The target is the small subunit of 3-isopropylmalate dehydratase from Gammaproteobacteria.

Target sequence: MTDNNKSNFDLLSACILASDDIDTDAIIPQTELVTTTKKGLGEGLFARWRFNEKRQPNHDFPLNHPTNKSAKVLITGRNFGCGSSREHAVWALKDAGIDVVLAMSFGEIFYRNAVRNSLLPGVINEATYKCLQLSAQQESNHLKIFLDLDAKKLHWQRLGQLGIEQLKMADFKIENGDLERVVKCQDDIDQTLMYSDQIDNFKYAYLSSNPWLNVVAN

Starting minibinder: SDEELETIEEMKFLVDTLFRLYLEAGHGPITKSSKYAGNALWKLVGDDEERLKIVVDYIRELAKKAGEDEDKAAKWLKEVLEIAKKKNS

Predicted complex (target, then binder):
């Protein structure tokens, strides 16, 4: 696998949703569960917050801002994914292109569902959460972050403010076994899509993830 | 263009990260974290000679500002990118 170290988890656009207790009904309302498949659920992601009664975008919602259109990371507060245990919430996040959630804490069942579905659930402390919010304050809740999965660190700086004195760094927490499951699951998904989109005789499995050349188990 | 400016800003962000790792590692070792960040930078630089010049000039500027040896930092960055190139060829 030529690029496992550059999987979907290295340099990412992030959007901050500065709220606690975002429950699974907020993530994917029951009225949006019109299919039994994972595809298409992303159109309903956060629908009660993204859309008005006429299904028009609420432009004040951060994920509707053009700079957040390609966000792969959500940054949020306490108890993300609390409430009911619907796996559809994880599927909706993934279908919308979200690969990582950094939160101060997670609902336990949501966390397990995230790991199972290659959605990285990283825990950040309150100081980190507040620093990220301040860094994105004038940028529509948008950041570019670098995730170092080996060191379990994130790096960021305010948009347009270059220099190492502007560079911020913080830890995120995830158990090694869970991280391995998330990375391996994403690898398997990518290989499946390669086969389904094109006839591909490549066996991609010599490297199990972006870090298996540097995923020496540590 | 706006896309080109964004790419240059992303490259410089990754160089900021790499230079900090360089300082933390004691100015010589290429750590696992430096290889990981180097791979991300390689995706943006590739074989583009103008982009390579931009990132080399930038790490020299960072080193000068920090009172560090510019040539040593530039050589280190080129080694990091060479490792990434070999891994991805």
């Amino acid at each position: 696998m030529t690029d496992n170290n550059k999987s979907n988890f290295d340099l990412l656009s992030a959007c901050i949703l500065a709220s606690d207790d975002i429950d699974t009904d907020a993530i994917i309302p029951q009225t949006e569960l019109v299919t039994t498949t994972k595809k298409g659920l992303g159109e309903g992601l956060f629908a009660r917050w993204r859309f008005n009664e006429k299904r028009q975008p609420n432009h004040d919602f951060p994920l509707n801002h053009p700079t957040n259109k390609s966000a792969k990371v959500l940054i949020t507060g306490r108890n993300f994914g609390c409430g009911s245990s619907r796996e559809h919430a994880v599927w909706a996040l993934k279908d919308a292109g979200i690969d990582v959630v950094l939160a101060m804490s997670f609902g336990e069942i949501f966390y397990r569902n995230a790991v199972r579905n290659s959605l990285l659930p990283g825990v950040i402390n309150e100081a980190t959460y507040k620093c990220l919010q301040l860094s994105a304050q004038q940028e529509s809740n948008h950041l570019k972050i670098f995730l170092d999965l080996d060191a379990k660190k994130l790096h960021w700086q305010r948009l347009g403010q270059l220099g190492i004195e502007q560079l911020k760094m913080a830890d995120f927490k995830i158990e090694n076994g869970d991280l391995e499951r998330v990375v391996k699951c994403q690898d398997d998904i990518d290989q499946t899509l390669m086969y389904s989109d094109q006839i591909d005789n490549f066996k991609y499995a010599y490297l199990s993830s972006n870090p298996w050349l540097n995923v020496v188990a540590n | 263009s706006d896309e080109e400016l964004e790419t240059i800003e992303e490259m410089k962000f990754l160089v900021d990260t790499l230079f900090r790792l360089y300082l933390e590692a004691g100015h010589g070792p290429i750590t696992k974290s430096s290889k990981y960040a180097g791979n991300a930078l390689w995706k943006l630089v590739g074989d583009d000679e103008e982009r390579l010049k931009i990132v080399v000039d930038y790490i020299r500027e960072l080193a000068k500002k920090a009172g560090e040896d510019e040539d040593k930092a530039a050589k280190w960055l080129k080694e990091v990118l060479e490792i990434a190139k070999k891994k991805n060829s």

All structures and effects described here are computed, with changes judged by interface scores rather than by experiment.

What happens when the binder's leucine 14 is changed to arginine? Leu14, on the first helix, rests against the target's Phe146.

Prediction: The mutant is far inferior to the starting design by the score, and it has no reliable placement on the target. A long, charged side chain probably fits poorly where a leucine covered an aromatic ring.

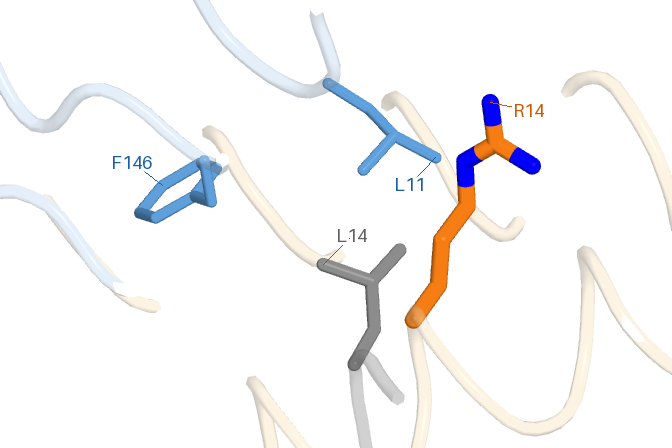
Leucine 14 to arginine near the target's Leu11 and Phe146, with the old side chain in gray, the new one in orange and target residues in blue. Dashes in these pictures mark polar contacts in a single prediction; the text goes by what most predictions agree on, which may be fewer bonds.

How does the starting design respond to changing alanine 37 to phenylalanine? Ala37 touches the same target residue, Phe146, from the binder's second helix.

Prediction: This is predicted to impair binding severely. Again the binding arrangement is uncertain, and the likely cause is too little room for a ring in place of a methyl group.

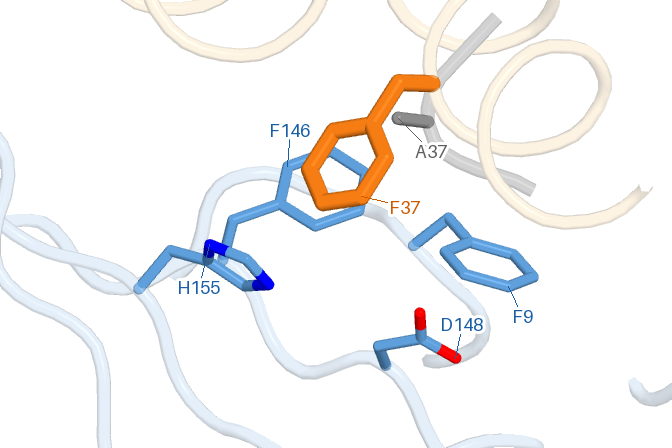
Alanine 37 to phenylalanine, with the target's Phe9, Phe146, Asp148 and His155.

What about tyrosine 58 to phenylalanine? From the binder's third helix, Tyr58 makes a hydrogen bond to the backbone of Gly163 in a target loop.

Prediction: By the score, the mutant is far inferior to the starting design. Phe58 has no lasting contact with the target, and the binder shifts. Only a hydroxyl group has been removed, which suggests that its hydrogen bond helps hold the binder in position.

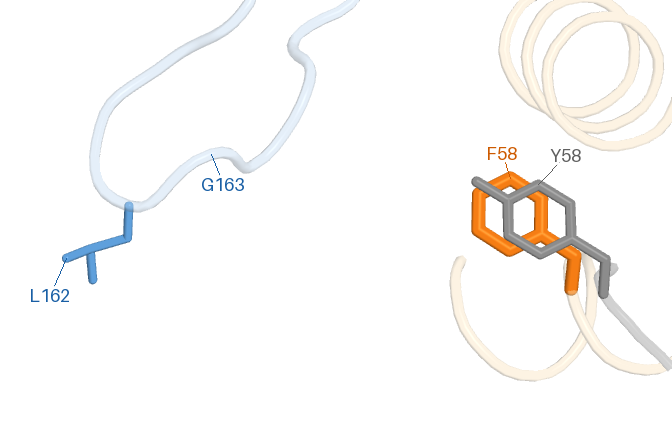
Tyrosine 58 to phenylalanine beside the target's Leu162 and Gly163.

What follows from changing phenylalanine 13 to histidine? Phe13, on the binder's first helix, lies among the target's Leu11, Ile145, Phe146, His155, Trp156, Gln157 and Leu167.

Prediction: Binding is expected to be greatly impaired, and no trustworthy model of the complex emerges. Histidine is smaller and more polar, so it probably cannot fill this largely hydrophobic site as phenylalanine does.

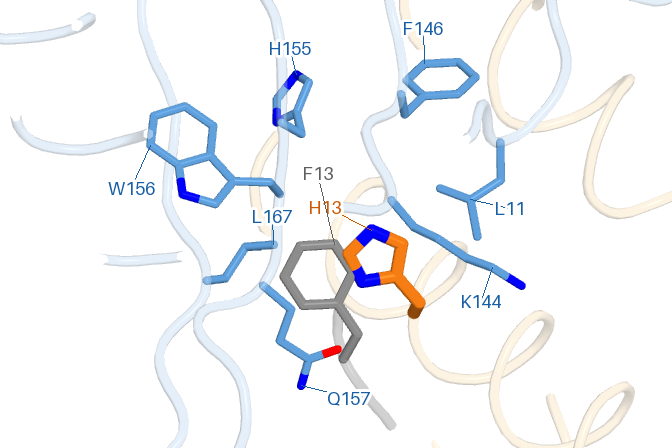
Phenylalanine 13 to histidine among target residues including Leu11, Phe146, Trp156 and Leu167.

How does alanine 37 to isoleucine compare with the starting design? The binder's alanine meets the target only at Phe146.

Prediction: The score rates this mutant inferior. Ile37 still touches Phe146, but the binder's Thr17 loses its own contact with that ring, and its Phe13 loses the target's Ile145. The extra bulk may prevent the neighboring helix from settling as closely.

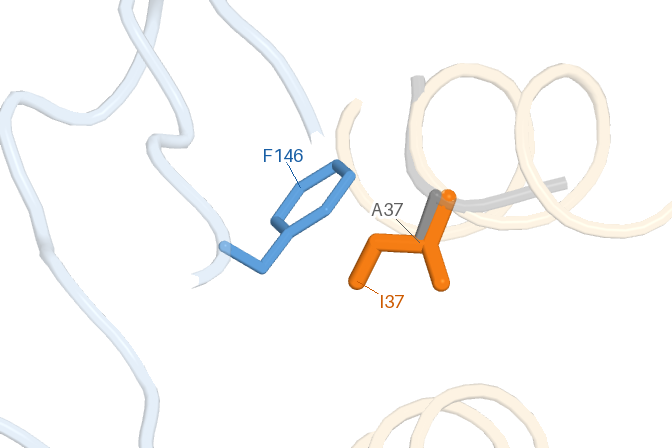
Alanine 37 to isoleucine next to the target's Phe146.

What is the effect of leucine 44 to alanine? Leu44, on the binder's second helix, only grazes the target's Leu11.

Prediction: The mutant is about level with the starting design by the score. Ala44 makes no consistent target contact, the binder moves, and its Phe13 no longer meets the target's Ile145. The leucine apparently contributes little, and the change is not kept.

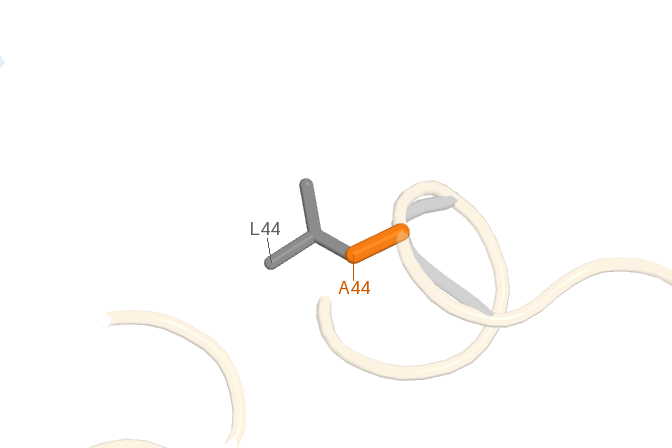
Leucine 44 to alanine, with the old binder overlaid on the new pose and no target residue near enough to draw.

What does changing threonine 17 to isoleucine do? Thr17, a helical turn beyond the binder's Phe13, sits against the target's Phe146 and His155.

Prediction: The change is predicted to improve binding, making this mutant the best design so far and the basis for what follows. Ile17 keeps both partners and also reaches the target's Leu167. Isoleucine is branched like threonine but larger and nonpolar, which probably suits this greasy patch. The gain comes even though the binder's Phe13 loses Ile145 and its Arg20 loses Met169.

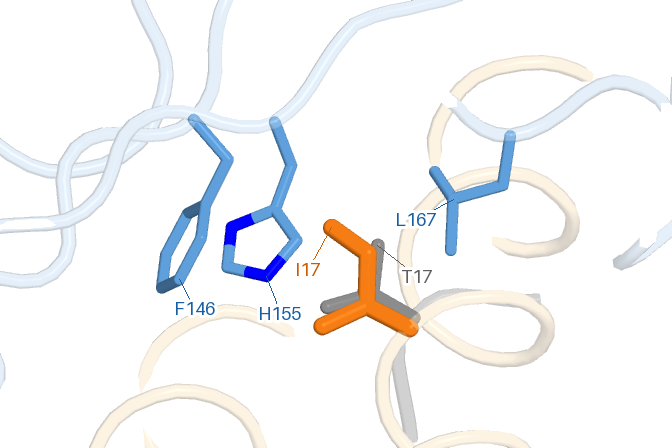
Threonine 17 to isoleucine, with the target's Phe146, His155 and Leu167.

With Ile17 in place, how does phenylalanine 13 to glutamate fare? The binder's ring now contacts the target's Leu11, Phe146, His155, Trp156, Gln157 and Leu167.

Prediction: This mutant is inferior by the score to the best design so far. Glu13 gives up all those partners and touches the target's Leu162 instead. As with histidine, a polar side chain seems a poor substitute for the hydrophobic ring.

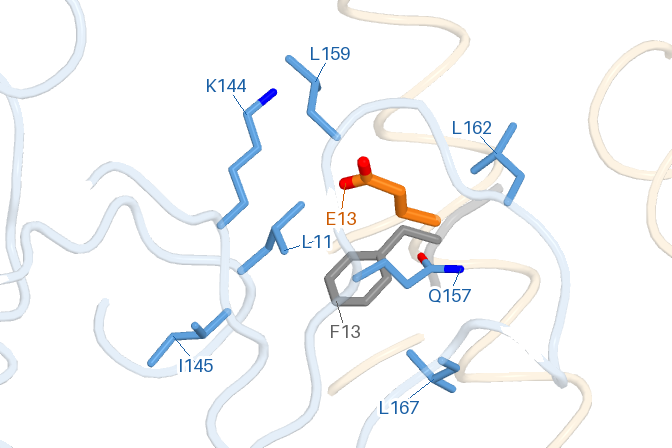
Phenylalanine 13 to glutamate, with target residues including Leu11, Leu159, Leu162 and Leu167.

What comes of changing lysine 87 to arginine? Lys87 is on the binder's fourth helix and has no persistent contact with the target.

Prediction: Predicted binding is essentially unchanged, so the lysine stays. Arg87 finds no regular partner either, as might be expected when one positive side chain replaces another outside the interface.

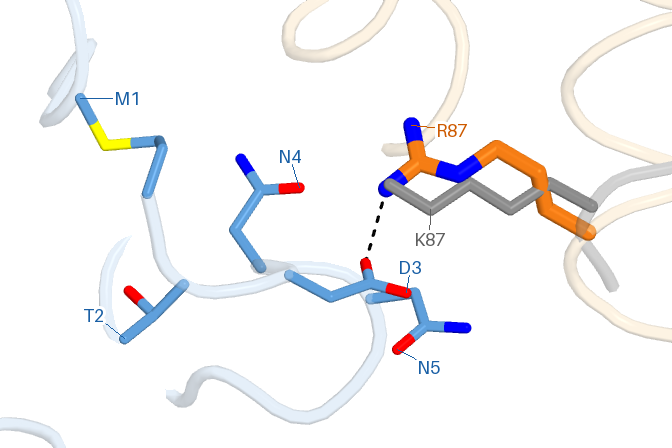
Lysine 87 to arginine, with the target's N-terminal residues Met1 through Asn5.

And aspartate 16 to tyrosine? Asp16, on the binder's first helix, hydrogen-bonds to the target's Gln157 and to the backbone of Gly163, which it also lies against.

Prediction: The score puts the mutant far below the best design so far. Tyr16 touches the target's Leu167, but the aspartate's hydrogen bonds are gone and the binder is displaced. Its Lys12 loses the target's Leu162, while its Phe19 and Arg20 both lose Ile164. A short hydrogen-bond acceptor appears to secure this loop in a way that a bulky ring cannot.

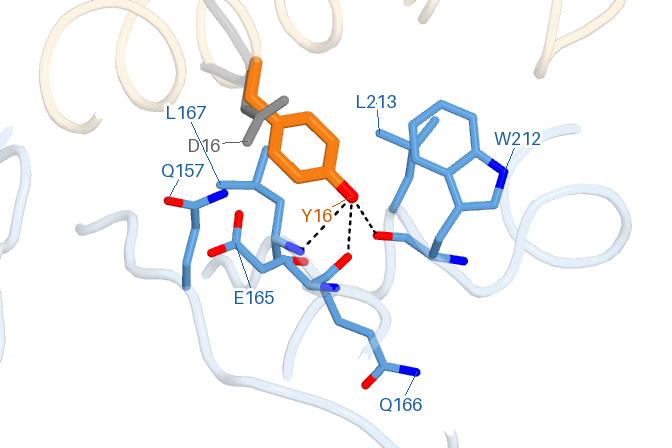
Aspartate 16 to tyrosine, with the old binder overlaid on the new pose and target residues including Gln157, Glu165, Gln166 and Leu167.

Where does alanine 37 to leucine leave the design? The binder's Ala37 still faces the target's Phe146.

Prediction: The change is predicted to impair binding relative to the best design so far. Leu37 preserves the Phe146 contact, so the contacts alone do not explain the decline. Since phenylalanine, isoleucine and leucine all do worse than alanine, limited space is the simplest interpretation.

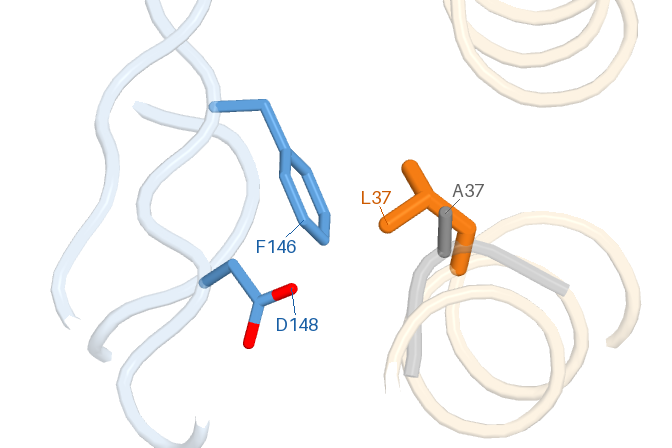
Alanine 37 to leucine beside the target's Phe146 and Asp148.

What happens on changing arginine 20 to lysine? The binder's Arg20, on the first helix, hydrogen-bonds to the backbone of the target's Ile164 and leans on Leu167.

Prediction: The mutant is comparable by the score to the best design so far, and arginine is retained. Lys20 keeps the Leu167 contact without the hydrogen bond. That bond may matter little, with either long side chain able to cover the leucine.

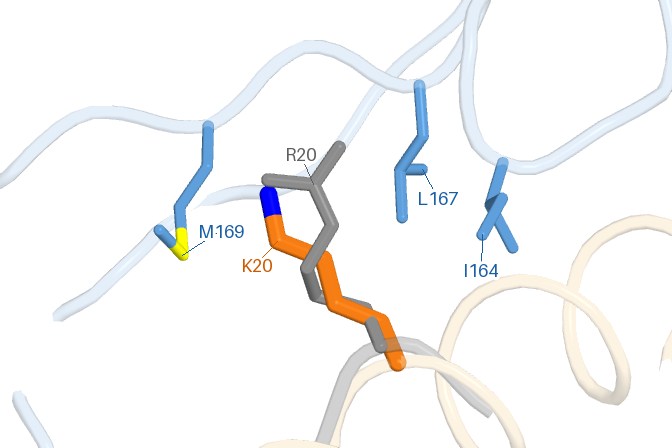
Arginine 20 to lysine, with the target's Ile164, Leu167 and Met169.

How about glutamate 10 to isoleucine? Glu10, on the binder's first helix, touches the target's Leu11 and forms a salt bridge with Lys144.

Prediction: No clear difference in binding is expected, and the change is not adopted. Ile10 stays against Leu11, but the salt bridge disappears, as does the one from the binder's Glu6 to Lys144. Either these charge pairs add little, or a more hydrophobic contact offsets their loss.

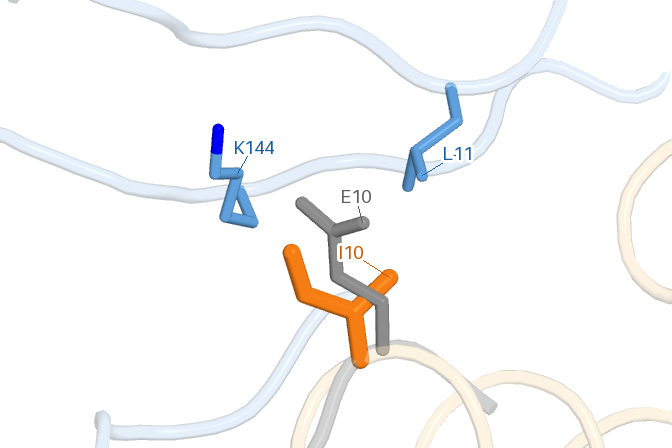
Glutamate 10 to isoleucine near the target's Leu11 and Lys144.

What results from leucine 62 to phenylalanine? Leu62, on the binder's third helix, just brushes the target's Gly163 and Ile164.

Prediction: Compared with the best design so far, this mutant is inferior by the score. Phe62 presses against Gly163, but the binder's Tyr58 loses its hydrogen bond there and its Phe19 loses Ile164. The larger ring probably crowds the loop, trading useful contacts for a lesser one.

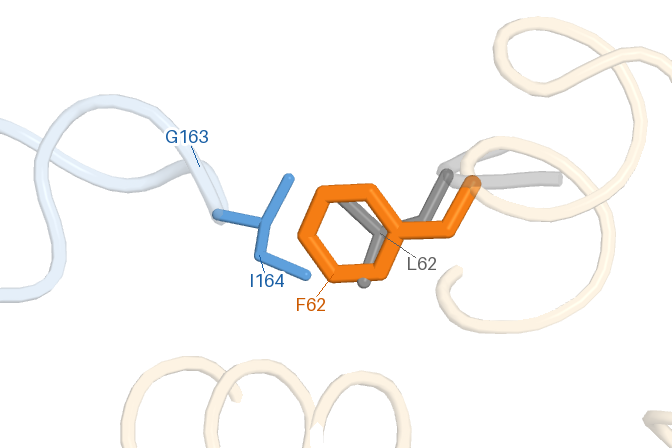
Leucine 62 to phenylalanine beside the target's Gly163 and Ile164.

What does phenylalanine 13 to tyrosine bring? The binder's Phe13 occupies the site formed by the target's Leu11, Phe146, His155, Trp156, Gln157 and Leu167.

Prediction: Binding is predicted to be impaired, so phenylalanine remains. Tyr13 gains hydrogen bonds to the target backbone at Lys144, His155 and Trp156. However, it no longer packs against Phe146 or His155, and the binder's Leu14 also loses Phe146. Together with histidine and glutamate, this suggests that nonpolar fit matters more here than added polar bonds.

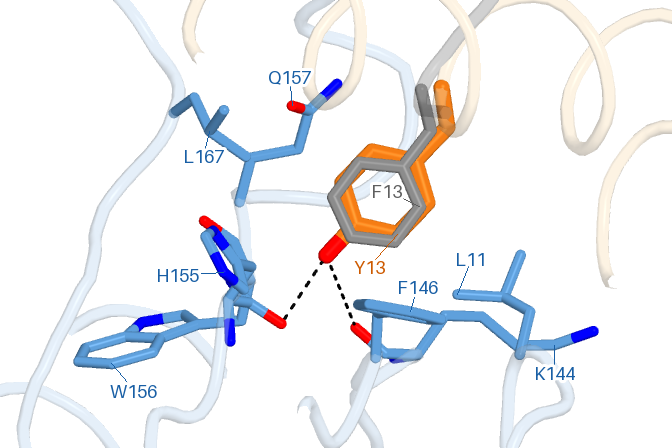
Phenylalanine 13 to tyrosine among target residues including Lys144, Phe146, His155 and Trp156.

How does the design respond to tyrosine 36 to arginine? In the best design so far, Tyr36 on the second helix hydrogen-bonds to the backbone of the target's Phe9 and touches Asp10, Phe146 and Asp148.

Prediction: The mutant is superior by the score, and the change is kept. Arg36 forms salt bridges with the target's Asp10, Asp148 and Asp150 while lying along Phe146, Asp148 and Leu149. Its positive tip likely complements the acidic cluster, and its long stem preserves contact with the aromatic ring.

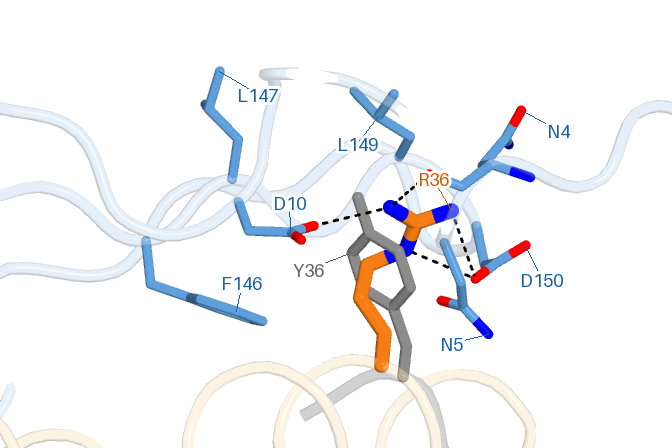
Tyrosine 36 to arginine, with target residues including Asp10, Phe146, Leu149 and Asp150.

The best design overall combines threonine 17 to isoleucine with tyrosine 36 to arginine. It is far superior to the starting design by the score, and its interface is modelled with confidence.

Final sequence: SDEELETIEEMKFLVDILFRLYLEAGHGPITKSSKRAGNALWKLVGDDEERLKIVVDYIRELAKKAGEDEDKAAKWLKEVLEIAKKKNS

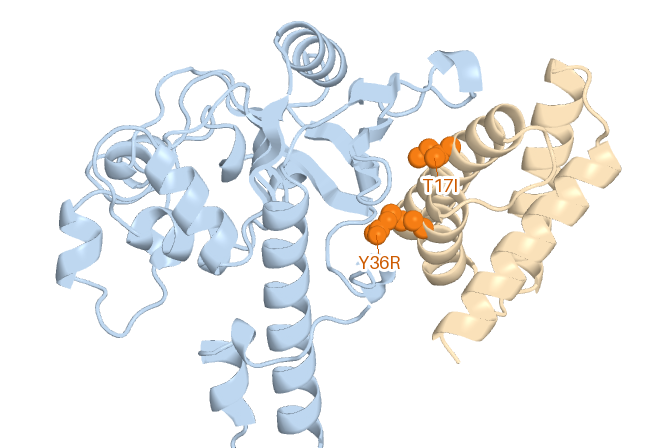
The final complex, with the target in pale blue, the binder in pale orange and the changed side chains, Ile17 and Arg36, as orange spheres.

For this target, the predictions favor a closely fitted hydrophobic center. The binder's Phe13, Leu14 and Ile17 cover the surface around the target's Leu11, Phe146, His155 and Leu167, while a small alanine at binder position 37 sits against Phe146. Around that center, they favor specific polar partners: the binder's Asp16 and Tyr58 for hydrogen bonds to the Gly163 loop, and its Arg36 for the target's Asp10, Asp148 and Asp150.

Binder positions 10, 20, 44 and 87 tolerate the substitutions tried. The predictions argue against polar or charged replacements at 13 and 14, bulkier side chains at 37 and 62, and changes that sacrifice the hydrogen bonds made by 16 and 58.